# Designing a minibinder for a PqqD family protein

The target is a PqqD family protein from Acidobacteriota.

Target sequence: MNSFPDEAFLAVVPFQALSSEPGEDGTVVLIRPKILSKRWTWLLRMMKKPNYRVKLDARGTAVWQACDGVRTVAEVAQVVAEAFPGEPDAIHRTALFIRELARGQFINLFHRPDPLS

Starting minibinder: MSEYEEFEERLLERFERVIERGIERGETERAVRFVERNLSRTMAAFMEAEFGGVPSVEVPDLEDYEEEER

This is the structural model for those sequences.
Amino acid sequence: MNSFPDEAFLAVVPFQALSSEPGEDGTVVLIRPKILSKRWTWLLRMMKKPNYRVKLDARGTAVWQACDGVRTVAEVAQVVAEAFPGEPDAIHRTALFIRELARGQFINLFHRPDPLS
Amino acid sequence: MSEYEEFEERLLERFERVIERGIERGETERAVRFVERNLSRTMAAFMEAEFGGVPSVEVPDLEDYEEEER
Repeated sequence: MNSFPDEAFLAVVPFQALSSEPGEDGTVVLIRPKILSKRWTWLLRMMKKPNYRVKLDARGTAVWQACDGVRTVAEVAQVVAEAFPGEPDAIHRTALFIRELARGQFINLFHRPDPLS
Repeated sequence: MSEYEEFEERLLERFERVIERGIERGETERAVRFVERNLSRTMAAFMEAEFGGVPSVEVPDLEDYEEEER
């Protein structure tokens, strides 16, 4: 019962919250403002380098691109596993990466609404 | 709200006073660079804590570290 990811997390829907740019070799670079709080936007605008640039590798790029606000975590993991067959522990690795992206505010997590029955 | 958002808010409140002092002294640009450098260092530490064991992300280097010849 305490293993990650649990069924609740697998049902969550991740969605990109930040812009990205093309990186090298078909990867992406995530563009994260150094300050996300709107209260402090005036300070961000005074900075010479207002963004962090976070490079993703090929697998991280595939996870990011699949976080479309429609797929659940489980569905993202399946898409990535198909793109990188033979890599071990694909569900766990993908779920872990999504959790860390959410903690860093690179993505938002949503619950898929239940249809009215 | 994430733990990072709460941490960021507290840190920025401290830096607001640094900026105000810099403005009063005519050193606004220096004060802003100090704040930017410390935010970059803080984010690098956060990224290492969150992604250091996750192979899909390169942890950002501190942008205020440069090998400039002087």

All structures and binding outcomes described here come from computation, not measurement.

## 1. What happens when the binder takes Y to Q at position 4, E to S at position 16 and S to E at position 56?

Predicted affinity is lower, so the starting sequence remains the working design. Originally, binder E16 rests against target W40, and binder S56 pairs backbones with target D57 and touches F97, while binder Y4 makes little contact. This candidate cannot be placed reliably on the target, and no single substitution can be blamed.

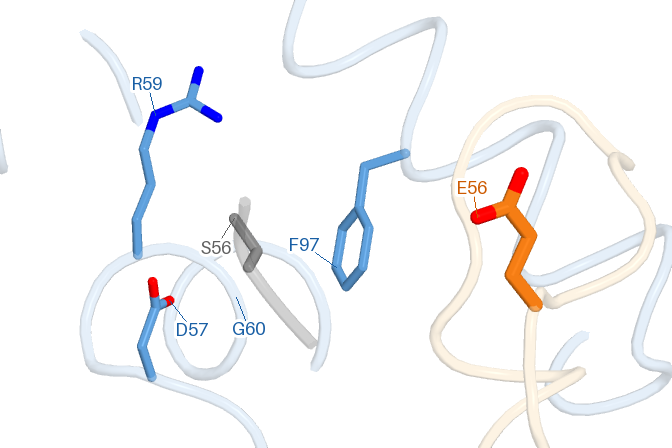
S to E at position 56, overlaid on the earlier pose near target D57, R59 and F97, with the old side chain gray, the new one orange and target residues blue. Throughout, dashed lines are the polar contacts of just the one model drawn; the text goes by what most predictions agree on, which may be fewer bonds.

## 2. What does E to R at position 58 do?

The substitution is predicted to be neutral and is not kept. Both residues hydrogen-bond to target K55 backbone to backbone, although arginine loses the packing against it. A main-chain interaction may explain why reversing the charge matters so little.

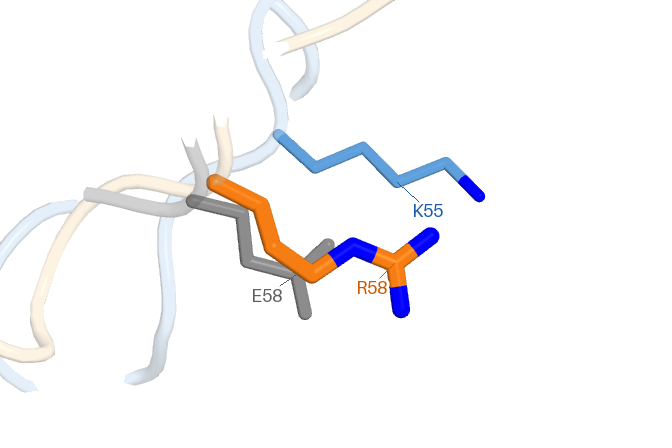
E to R at position 58, beside target K55.

## 3. How does E to D at position 16 fare?

Predicted affinity is much lower, and the candidate is dropped. Glutamate lies against target W40, whereas aspartate yields no dependable model of the complex. The charge is unchanged, so glutamate's extra methylene probably supplies needed reach or packing surface.

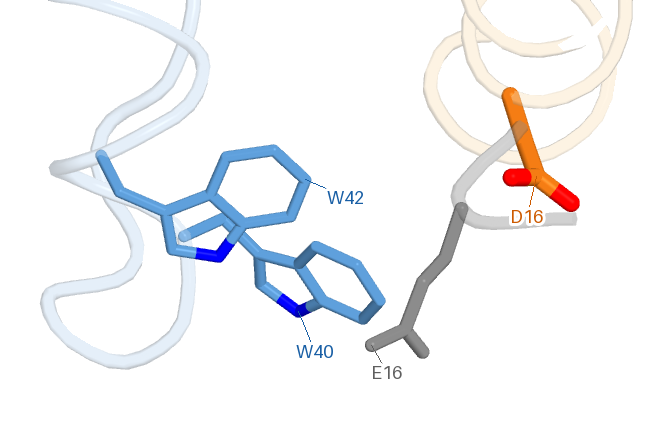
E to D at position 16, overlaid on the earlier pose near target W40 and W42.

## 4. What about E to Y at position 9 with V to W at position 54?

The pair is predicted to be beneficial, and both enter the working design. Binder E9 forms a salt bridge with target R39 and hydrogen bonds with S37 and W40. Tyrosine instead hydrogen-bonds to R39 and packs against both R39 and W40, plausibly a good use of a ring with a polar tip. Binder W54 gives up valine's contact with target F97 without finding a stable partner in this model. Neither substitution can be credited alone.

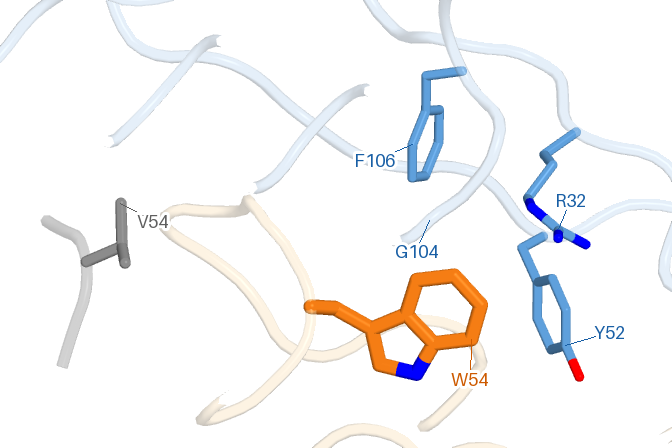
V to W at position 54, with the old binder overlaid on the new pose and target R32, Y52, G104 and F106 drawn.

## 5. What comes of L to I at position 12 and I to E at position 19?

This candidate has lower predicted affinity and is set aside. Binder L12 touches target I35 and W40, but isoleucine reaches only W40. Binder I19 nestles against target W42 and L43, whereas glutamate just grazes W42. Although binder F15 picks up those two residues, the altered branching and added charge probably fit this greasy patch less well.

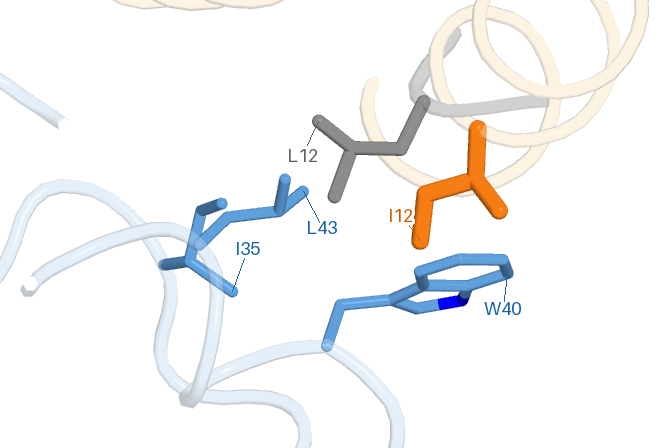
L to I at position 12, near target I35, W40 and L43.

## 6. How do E to D at position 8 and E to L at position 66 compare?

Together they are predicted to be deleterious, so neither stays. Binder E8 hydrogen-bonds to the backbone of target L36 and S37; the shorter aspartate keeps only the L36 bond and leans on I35. Position 66 has no lasting target contact either way. Reduced reach may matter, but the cause is not isolated.

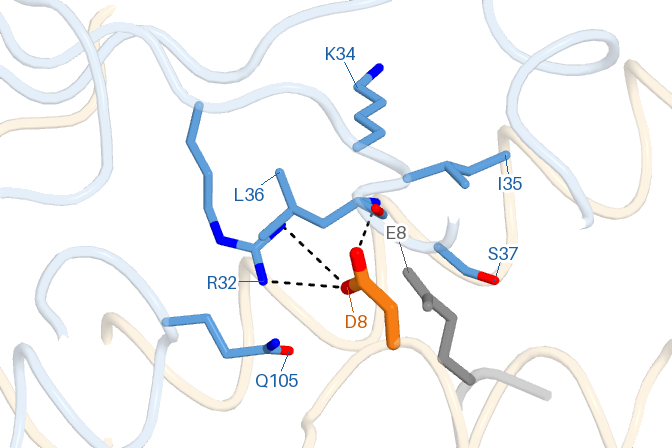
E to D at position 8, near target I35, L36 and S37.

## 7. What is the effect of E to Q at position 36?

Predicted affinity falls sharply, and glutamate stays. Binder E36 forms a salt bridge with target K34, packs against M47 and hydrogen-bonds to the backbone of K48 and K49. Glutamine is nearly the same size, yet leaves the binding pose uncertain. This lysine-rich loop seems to want a carboxylate, which can accept hydrogen bonds on both oxygens.

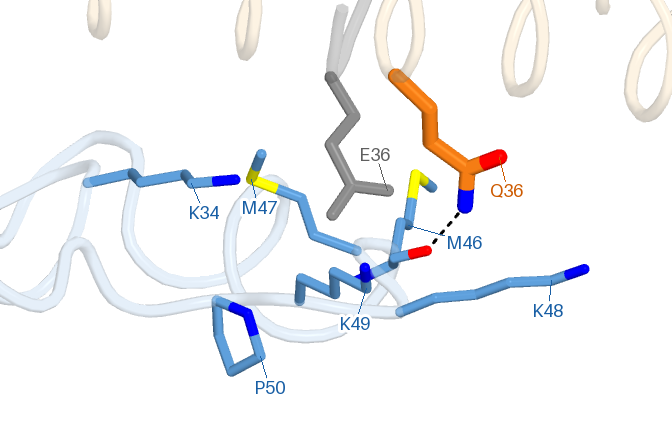
E to Q at position 36, near target K34, M47, K48 and K49.

## 8. What follows from E to Y at position 36 and W to K at position 54?

The combination is predicted to be strongly deleterious and is discarded. No trustworthy pose emerges. Binder W54 has no consistent contact to lose, so the missing E36 carboxylate at the target's K48–K49 backbone is the likelier cause, though lysine may contribute.

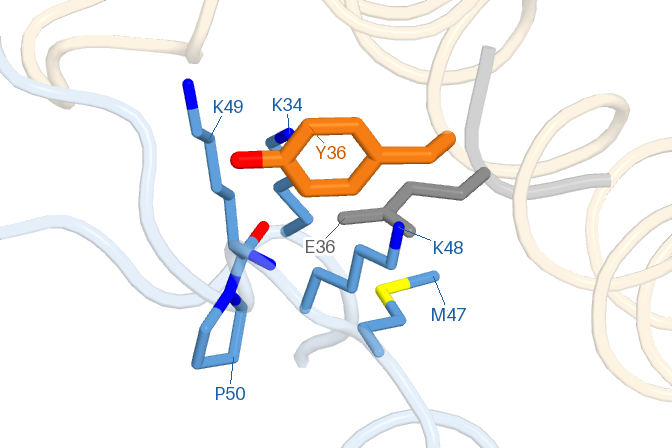
E to Y at position 36, overlaid on the earlier pose near target K34, M47, K48 and K49.

## 9. What does P to E at position 60 change?

Predicted affinity is much higher, and this becomes the working design. Proline only brushes target R53. Glutamate forms both a backbone hydrogen bond and a salt bridge with R53, and packs against target K55. Unlike proline, it has a backbone NH and a negative charge, both of which probably suit this basic strand. Binder E36 loses its salt bridge to target K34, suggesting that its other contacts matter more.

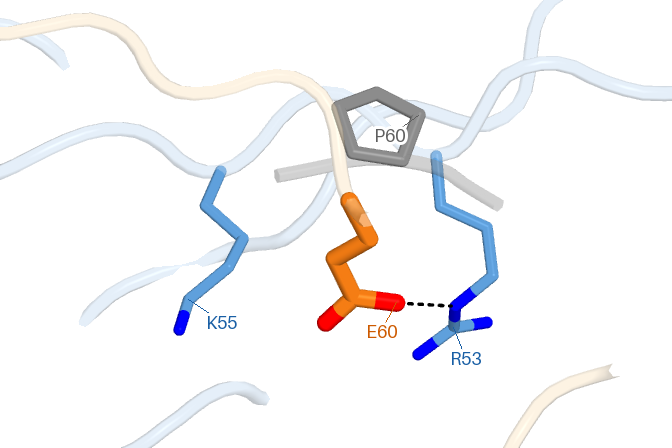
P to E at position 60, with the old binder overlaid on the new pose beside target R53 and K55.

## 10. How does N to R at position 38 turn out?

Predicted affinity drops steeply, so asparagine is retained. Neither residue holds a steady contact with the target. Elsewhere, binder Y4 loses its packing on target R103, and binder W54 loses a contact it has by now made with E87. Local contacts do not explain the result.

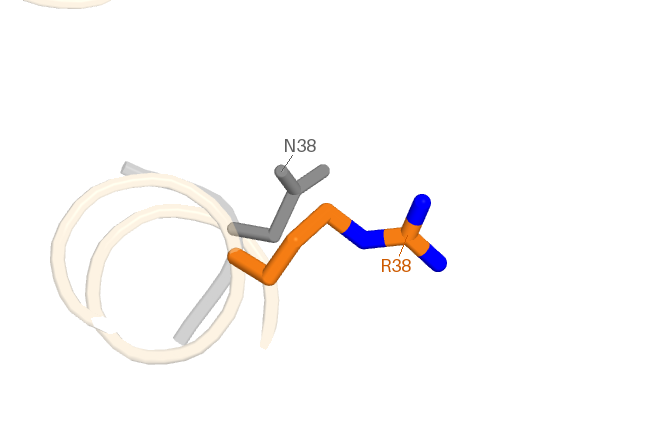
N to R at position 38, with no target residue close enough to draw.

## 11. What about E to Y at position 16 with R to E at position 33?

The candidate is predicted to be highly deleterious and goes no further. Tyrosine packs against target W40 and W42 but forfeits glutamate's salt bridge with R39, and binder E13 loses its own bridge to R39. Binder E33 turns a like-charge encounter with target K48 into a salt bridge, which looks attractive. Losing E16 may outweigh that, consistent with candidate 3, but the effects are not separated.

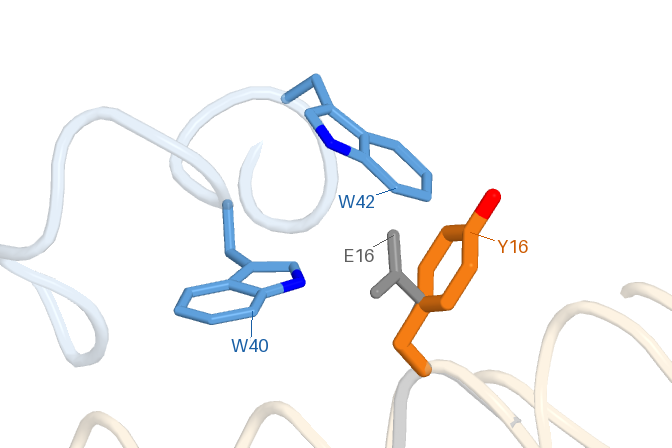
E to Y at position 16, with the old binder overlaid on the new pose near target W40 and W42.

## 12. What results from E to Y at position 3, Y to F at position 4 and E to M at position 50?

Predicted affinity is higher, and all three join the working design. Position 3 has no persistent target contact before or after. Binder F4 keeps tyrosine's packing against target R32, R103 and G104, without the hydrogen bond to R32. Binder M50 packs against target E100, where glutamate placed like charges together. Relieving that repulsion is a plausible explanation, though untested alone.

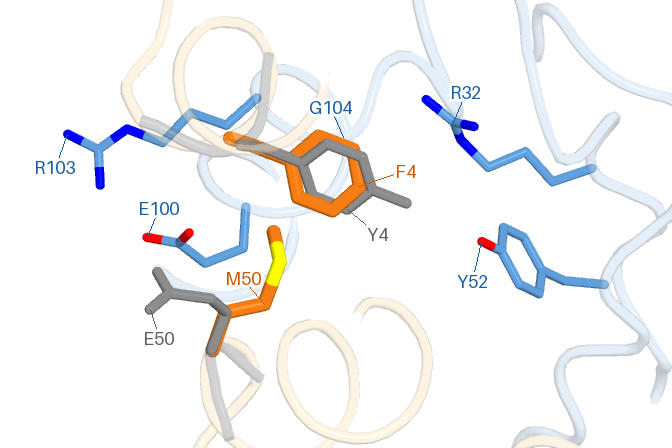
Y to F at position 4 and E to M at position 50, near target R32, E100, R103 and G104.

## 13. What does F to L at position 51 do?

Predicted affinity is essentially unchanged, and phenylalanine stays. Both side chains sit against target F97, E100, L101 and F106, suggesting that this patch needs hydrophobic bulk but not necessarily a ring.

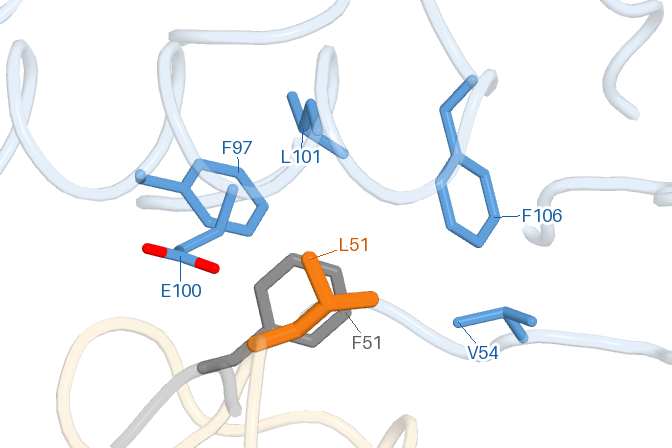
F to L at position 51, near target F97, E100, L101 and F106.

## 14. How do S to A at position 2, L to V at position 39 and S to Y at position 56 fare?

Predicted affinity is far lower, and none is adopted. Binder S2 hydrogen-bonds to the backbone of target R103; alanine lacks the hydroxyl and rests against Q105 instead. Position 39 remains marginal, and binder Y56 preserves serine's backbone bonds to target D57. Binder E5 and E16 also lose hydrogen bonds to target Q105 and W40, respectively. A loosened first helix might be responsible.

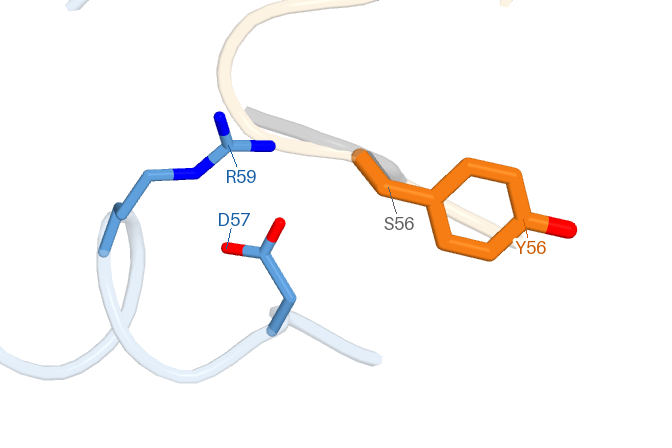
S to Y at position 56, beside target D57 and R59.

## 15. What happens with L to F at position 39, F to L at position 51 and P to A at position 55?

The set is predicted to be neutral, leaving the working design as it is. Binder F39 packs against target K34, I35 and M47, which leucine only skims. Binder L51 loses target L101, and A55 makes only glancing contacts where proline packs against target R59, G60 and F97. Gains and losses may cancel, or each may be small.

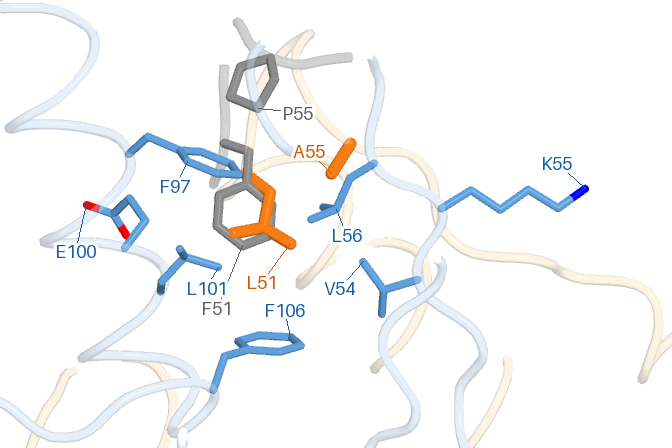
F to L at position 51 and P to A at position 55, near target V54, L56, F97 and F106.

## 16. What does P to A at position 55 do alone?

Predicted affinity holds level, and proline is kept. Alanine trades target R59 and G60 for L56 while still touching F97. The backbone bond to target D57 passes from binder S56 to W54, suggesting that this loop can rearrange at little cost.

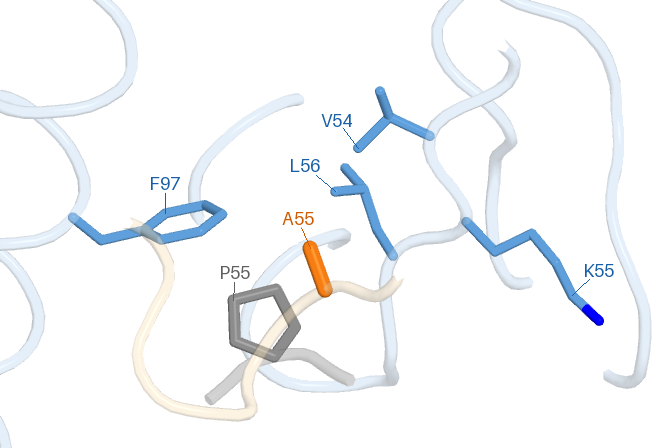
P to A at position 55, with the old binder overlaid on the new pose near target L56 and F97.

## The final design

The best design is candidate 12, with much higher predicted affinity than the start. It carries Y3, F4, Y9, M50, W54 and E60.

Final sequence: MSYFEEFEYRLLERFERVIERGIERGETERAVRFVERNLSRTMAAFMEAMFGGWPSVEVEDLEDYEEEER

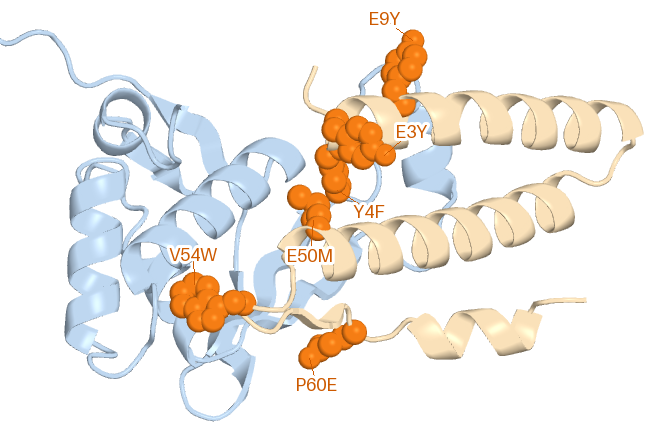
The final complex, with the target pale blue, the binder pale orange and side chains that differ from the start as orange spheres.

## What this target wants

The predictions favor glutamate at three binder positions: 16, against target R39 and W40; 36, against the target's K48–K49 backbone; and 60, paired with target R53.

They also favor nonpolar packing from binder L12 and I19 around target I35, W40 and W42, and phenylalanine or leucine at position 51 against target F97 and F106. Binder F4, Y9, M50 and W54 have support only in combination, with W54 finally settling against target R59, E87, R93 and T94.

The models tolerate alanine at binder position 55 and arginine at 58. They argue against shortening E16, neutralizing E36, restoring proline at 60 or placing arginine at 38, even though that position has no steady contact with the target.